# Side-chain changes in a nanobody against Gp34.63

The target is Gp34.63 from Okubovirus.

Target sequence: MTKHLSNPRLTTADNLRAGELIEFRNGYKEKRGFLWRKKKVVKRSLYRVENIKKEYRSPTVRIHLEDYQTGEQRVVTLACEREMYAFVMEEY

Starting nanobody, numbered sequentially rather than by an antibody scheme: QVQLVETGGGLVQPGGSLRLSCTASGYDFDDSLDNWVRQAPGKGLEWLSGIELNEGYIYYVDSVKGRFTISRDNAKNTLYLQMNSLQPDDTAVYFCARIVNGFGGEPARDYWGQGTQVTVSS

The two are predicted to dock like this:
Amino acid sequence: MTKHLSNPRLTTADNLRAGELIEFRNGYKEKRGFLWRKKKVVKRSLYRVENIKKEYRSPTVRIHLEDYQTGEQRVVTLACEREMYAFVMEEY
Amino acid sequence: QVQLVETGGGLVQPGGSLRLSCTASGYDFDDSLDNWVRQAPGKGLEWLSGIELNEGYIYYVDSVKGRFTISRDNAKNTLYLQMNSLQPDDTAVYFCARIVNGFGGEPARDYWGQGTQVTVSS
């Protein structure tokens, strides 16, 4: 059995579903004073959506993500209406 | 520690314009959502606009679309809000808020400025 990503579903951050996959930035840069210091190599990674919680007083959602390859967990806050592509893993 | 300082508030007449600035110091992360939030007298917080520093996505709430413009100068670590066509009901304390995304199970962290007063009155 071979696995592949589905065709993308265009959606918004607040309409993501647990179990869907998104591509998102993996890593960040940190600036101290006028110098930049990298914490990680920045690239886009595939994340599985674990949980989505809409903030009750802001137009944002809090999304719990798990890196599909490494299992590293993240919590990100995005605008509810932020457009993005969601995928599911399919067997061929 | 991130510190945020708003400037640019003041008194303007209806229909006028102001540009608010929020300068950050301390740690500076590019994996954040920076927001403008206001609080009118006796009211709760109203989130107005935000910008993602990593991917550049911008949002506006309907009450300010077309009148307010969020922008950022990364070299100056400064967030801006250009406010046009101001009306009396825009009178509020305006705050900038930086939400830094978490890694490894760390929660997102919120940093707030002290606020700057905007008063729109004849």
């Amino acid at each position: 059995m071979t696995k592949h990503l589905s065709n993308p579903r265009l959606t918004t951050a607040d309409n993501l579903r647990a179990g869907e996959l998104i591509e998102f930035r993996n890593g960040y840069k940190e600036k101290r004073g006028f110098l930049w210091r990298k914490k990680k190599v920045v690239k886009r990674s595939l994340y599985r959506v674990e949980n989505i919680k809409k903030e009750y007083r802001s137009p944002t959602v809090r999304i719990h993500l798990e890196d599909y390859q490494t299992g590293e967990q993240r919590v990100v806050t995005l605008a509810c209406e932020r457009e993005m592509y969601a995928f599911v893993m399919e067997e061929y | 520690q991130v510190q945020l300082v708003e400037t640019g508030g003041g008194l303007v007449q209806p229909g006028g314009s102001l540009r608010l600035s929020c300068t950050a110091s301390g740690y500076d992360f590019d994996d954040s959502l920076d927001n403008w939030v206001r609080q009118a007298p006796g009211k709760g917080l109203e989130w107005l606009s935000g910008i993602e520093l990593n991917e550049g996505y911008i949002y506006y709430v309907d009450s300010v679309k077309g009148r307010f413009t969020i922008s950022r100068d990364n070299a100056k670590n400064t967030l801006y809000l250009q406010m046009n066509s101001l009306q009396p009901d825009d009178t509020a304390v305006y705050f900038c808020a930086r939400i830094v995304n978490g890694f490894g199970g760390e929660p997102a962290r919120d940093y707030w400025g002290q606020g700057t007063q905007v008063t729109v009155s004849s």

All structures and binding effects here are computed estimates, and none has been tested by experiment.

1. Would changing the binder's Asn101 to Phe be a step backward? In the starting sequence, our working design, this CDR3 residue rests against target Val76 and hydrogen-bonds to the Thr77 backbone. Yes, predicted binding worsens sharply. No reliable bound position emerges, perhaps because the ring is too bulky and cannot supply that hydrogen bond. Asn101 stays.

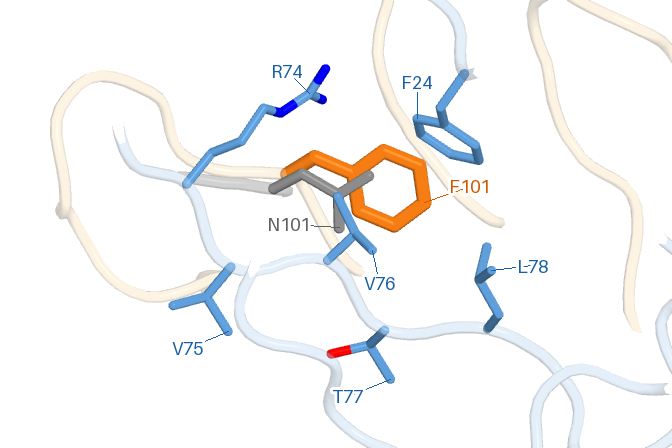
Asn101 to Phe, with the old side chain gray, the new one orange, and target residues including Val76 and Thr77 blue. Here and below, any dashes link polar atoms that lie close in one sampled model; the text goes by what most predictions agree on, which may be fewer bonds.

2. Gly104 to Asn replaces a CDR3 glycine that shares a backbone hydrogen bond with target Gln73. Does this candidate bind the target more tightly or more weakly than the working design? Neither, the prediction is about the same. The asparagine only grazes target Glu72 and Gln73, suggesting that the bond is dispensable. Gly104 stays.

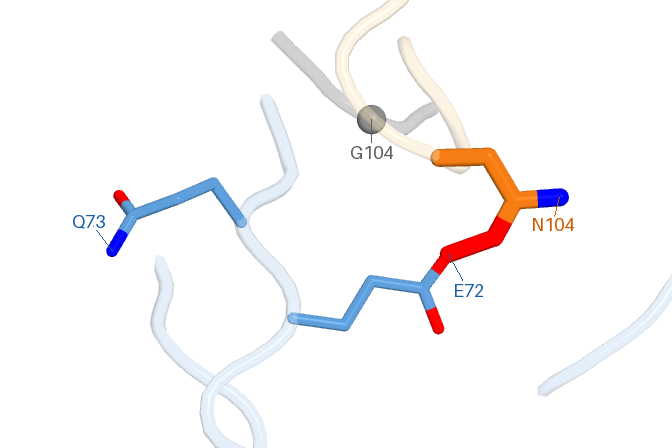
Gly104 to Asn, with target Glu72 and Gln73.

3. True or false: changing Asp31 to Gln, where CDR1 forms a salt bridge with target Arg74, would improve on the working design? False, it is predicted to underperform. Its placement becomes uncertain, probably because a neutral amide cannot replace the charge pairing. Asp31 stays.

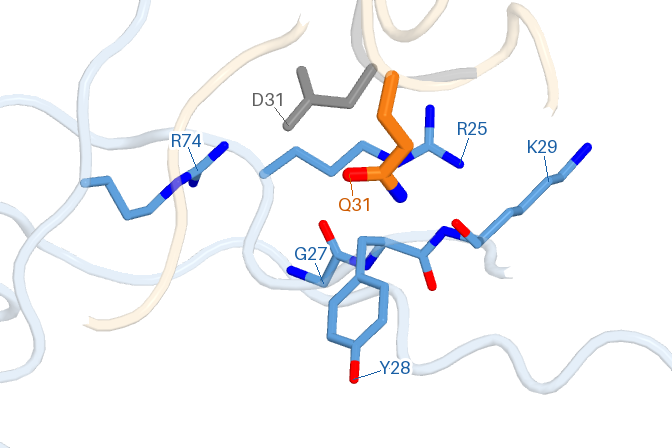
Asp31 to Gln, with target Arg25 and Arg74.

4. Does Glu52 to Trp do anything to binding? This CDR2 glutamate lies against target Arg82 and forms a salt bridge with it. Yes, it greatly weakens predicted binding. The model finds no convincing fit, plausibly because a large neutral ring replaces the arginine's charged partner. Glu52 stays.

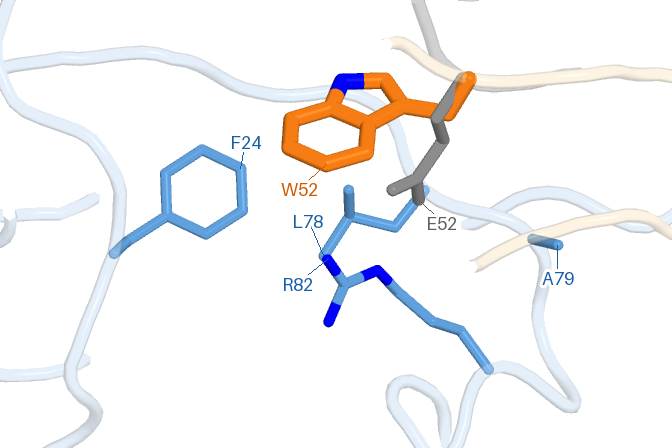
Glu52 to Trp, laid onto the working design's pose, with target Leu78, Ala79 and Arg82.

5. Would Asp28 to Phe be a setback, at a CDR1 position that only brushes target Glu30 and Lys31? No, the prediction is more like standing still. Phe28 leans on Lys31 and their backbones form a hydrogen bond, but these contacts apparently add little. Asp28 stays.

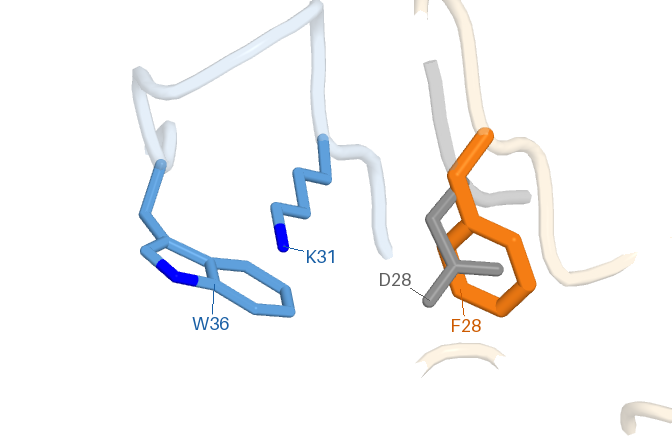
Asp28 to Phe, with target Lys31 and Trp36.

6. Does a candidate with Glu52 to Asp, which shortens the acid paired with target Arg82, bind better or worse? Worse, predicted binding drops, and the bound arrangement is uncertain. Because the charge is preserved, reach seems to matter too. The change is set aside.

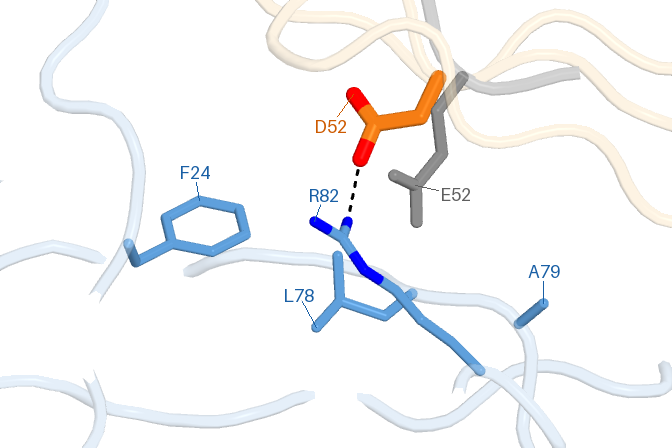
Glu52 to Asp, with target Leu78, Ala79 and Arg82.

7. True or false: Tyr27 to Trp, enlarging a CDR1 ring that touches target Arg32, would outperform the working design? False, the two are predicted to tie. The tryptophan makes no lasting target contact, so the tyrosine's contact probably contributes little. Tyr27 stays.

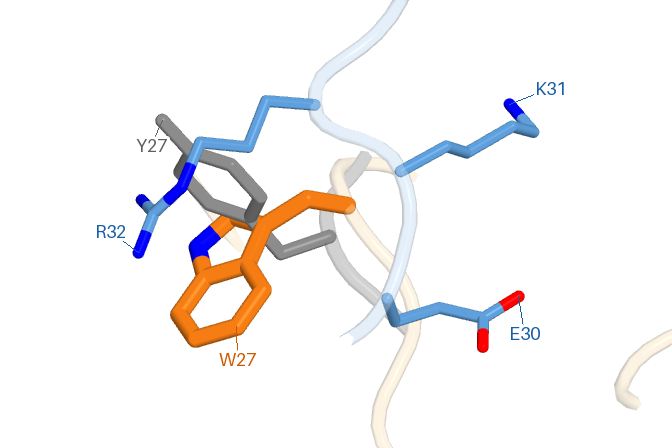
Tyr27 to Trp, with target Glu30, Lys31 and Arg32.

8. Does Glu55 to Gln affect binding at all? This CDR2 glutamate forms salt bridges with target Arg44 and Arg82. Yes, predicted binding is far weaker, and the nanobody cannot be placed reliably. Glutamine is nearly the same size, which points to the lost charge as the cause. Glu55 stays.

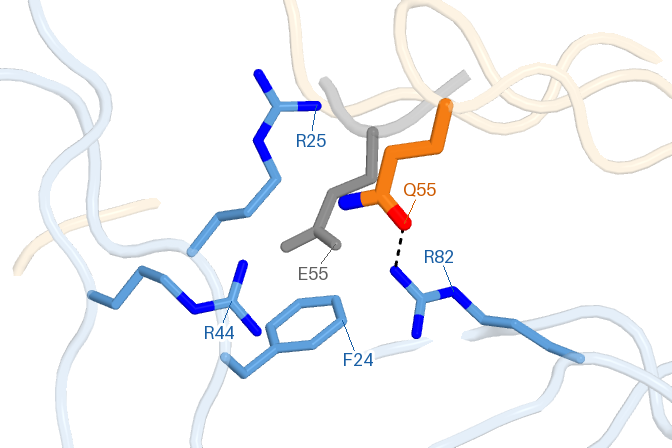
Glu55 to Gln, with target Arg25, Arg44 and Arg82.

9. Would Phe103 to Leu be a step backward, given that this CDR3 ring sits against target Gly27 and Arg74? No, it is a predicted step forward. Leucine touches target Gly27 and Tyr28, while binder Gly104 loses its backbone bond with target Gln73. A smaller hydrophobic side chain may fit this target loop better. Leu103 enters the working design.

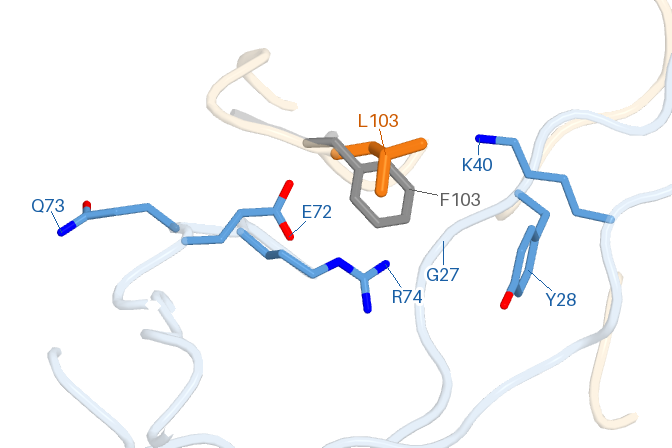
Phe103 to Leu, with target Gly27, Tyr28 and Arg74.

10. Is binding stronger or weaker with Glu52 to Val, which replaces a salt-bridge partner of target Arg82? Much weaker, by prediction, with no dependable bound position. Valine is short and uncharged, so it presumably neither reaches nor attracts the arginine. Glu52 stays.

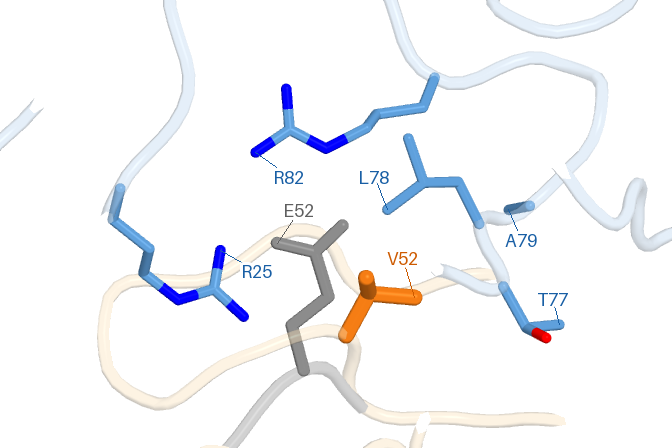
Glu52 to Val, laid onto the working design's pose, with target Arg25 and Arg82.

11. True or false: Asn54 to Ile, where CDR2 rests on target Arg25, would outperform the working design? True, predicted binding improves. Isoleucine also rests on Arg25 and may better suit the nonpolar stretch of that side chain. The gain comes although binder Asp30 loses contact with target Lys29, and the binder's Gly104 backbone loses a hydrogen bond to target Glu72. Ile54 is carried forward.

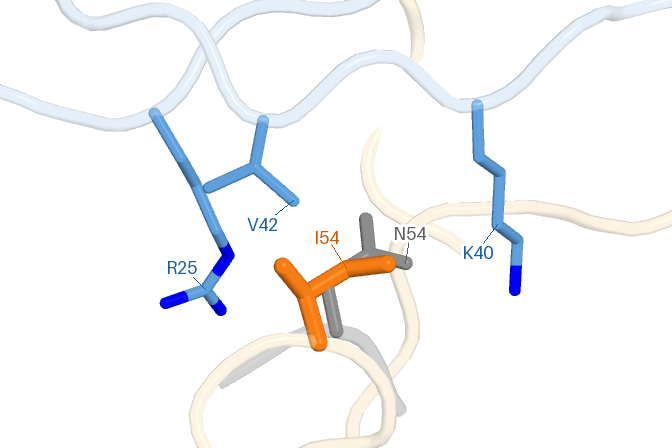
Asn54 to Ile, with target Arg25, Lys40 and Val42.

12. Does Glu106 to Arg do anything, at a CDR3 position with no persistent target contact? Yes, it strengthens predicted binding. The arginine has no regular partner either, and binder Gly105 loses a backbone hydrogen bond with target Gln73, so the contacts do not explain the gain. Arg106 joins the working design.

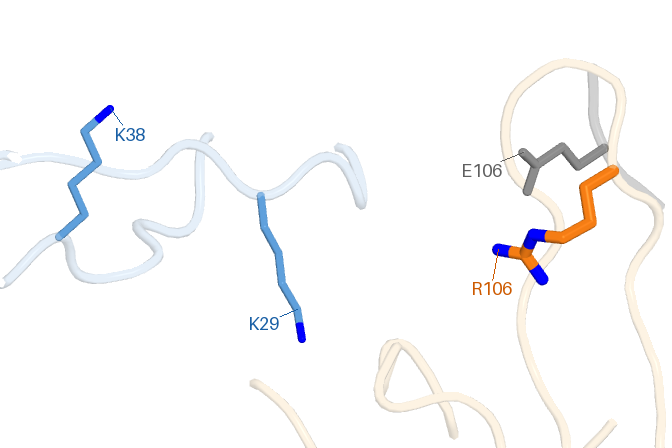
Glu106 to Arg, with target Lys29 and Lys38.

13. Would Tyr59 to Val be a step backward, where the CDR2 ring lies against target Pro59 and Ala79? Yes, predicted binding worsens greatly. Valine touches target Ala79 and Glu81, but both it and binder Val61 are now out of contact with Pro59. Losing that packing probably outweighs a new hydrogen bond from binder Tyr57 to the target's Glu83 backbone. Tyr59 stays.

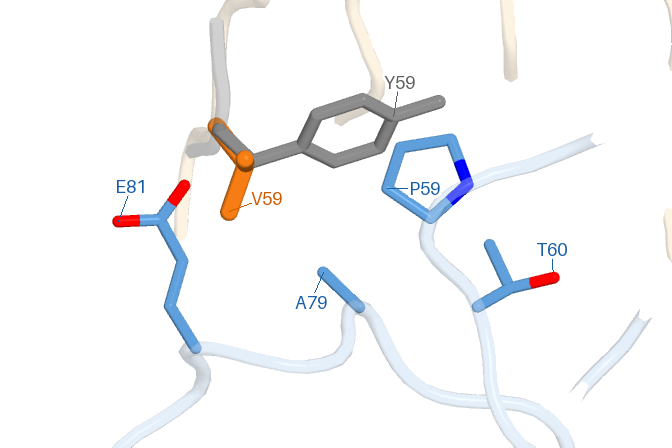
Tyr59 to Val, with target Pro59, Ala79 and Glu81.

14. Does a candidate with Glu52 to Tyr bind better or worse? In the working design, the glutamate now pairs with target Arg25 as well as Arg82. Worse, predicted binding drops steeply. No trustworthy fit is found, again suggesting that this site needs an acid of the right length. Glu52 stays.

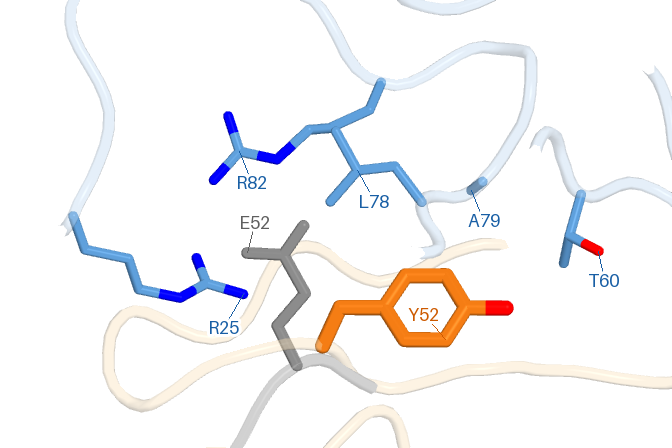
Glu52 to Tyr, laid onto the working design's pose, with target Arg25 and Arg82.

15. True or false: Asn101 to Tyr, replacing the amide that touches target Val76 and bonds to the Thr77 backbone, would beat the working design? False, it is predicted to fall far short, and its placement is uncertain. Even with a hydroxyl group, a ring seems unable to stand in for the small amide beside this strand. Asn101 stays.

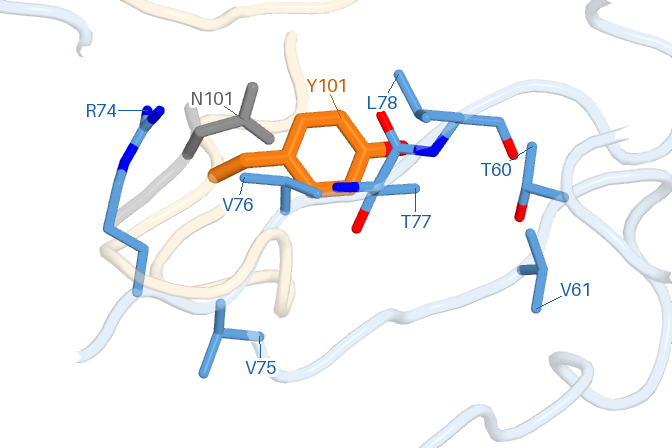
Asn101 to Tyr, laid onto the working design's pose, with target Val76 and Thr77.

16. Does Asp31 to Tyr matter for binding, with the aspartate now bridging target Arg25 and Arg74? Yes, it severely weakens predicted binding. The nanobody shifts, bringing Tyr31 against target Phe24 and Leu78, and binder Leu103 against target Glu72. Binder Glu52 loses its salt bridge to target Arg25, Ile54 its packing there, and Glu55 its bridge to target Arg44. The new packing apparently cannot repay the lost charge pairs. Asp31 stays.

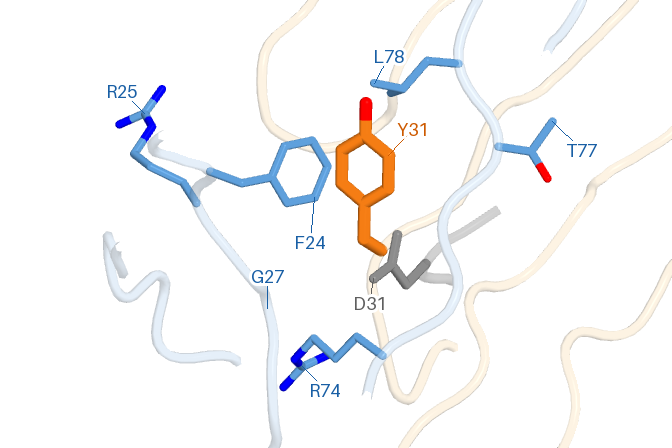
Asp31 to Tyr, with target Phe24, Arg25, Arg74 and Leu78.

The best candidate in the series combines Phe103 to Leu, Asn54 to Ile and Glu106 to Arg. It is predicted to bind far better than the starting nanobody, and its interface is modelled with confidence.

Final sequence: QVQLVETGGGLVQPGGSLRLSCTASGYDFDDSLDNWVRQAPGKGLEWLSGIELIEGYIYYVDSVKGRFTISRDNAKNTLYLQMNSLQPDDTAVYFCARIVNGLGGRPARDYWGQGTQVTVSS

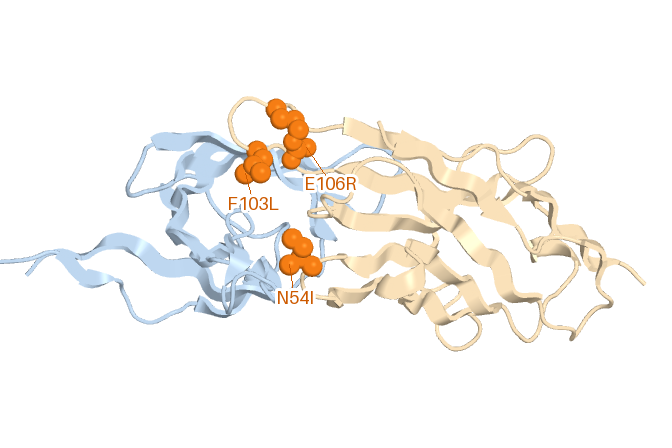
The final complex, with the target pale blue, the binder pale orange, and the side chains of binder Ile54, Leu103 and Arg106 as orange spheres.

The predictions favor acids facing this target's arginines: binder Asp31 with Arg25 and Arg74, Glu52 with Arg25 and Arg82, and Glu55 with Arg25, Arg44 and Arg82. Along the target strand, they favor a small polar Asn101 bonding to the Thr77 backbone, next to backbone hydrogen bonds from binder Gly102 to target Arg74 and Val75.

For packing, they favor the binder's Tyr59 ring against target Pro59 and Ala79, and aliphatic side chains at Ile54, against target Arg25 and Val42, and at Leu103, against target Gly27 and Tyr28. Arg is preferred to Glu at binder position 106 for no evident reason, while the changes tried at 27, 28 and 104 make little difference. The predictions argue against neutralizing the arginine-facing acids, shortening Glu52, shrinking Tyr59, or placing aromatic rings at binder positions 31, 52 and 101.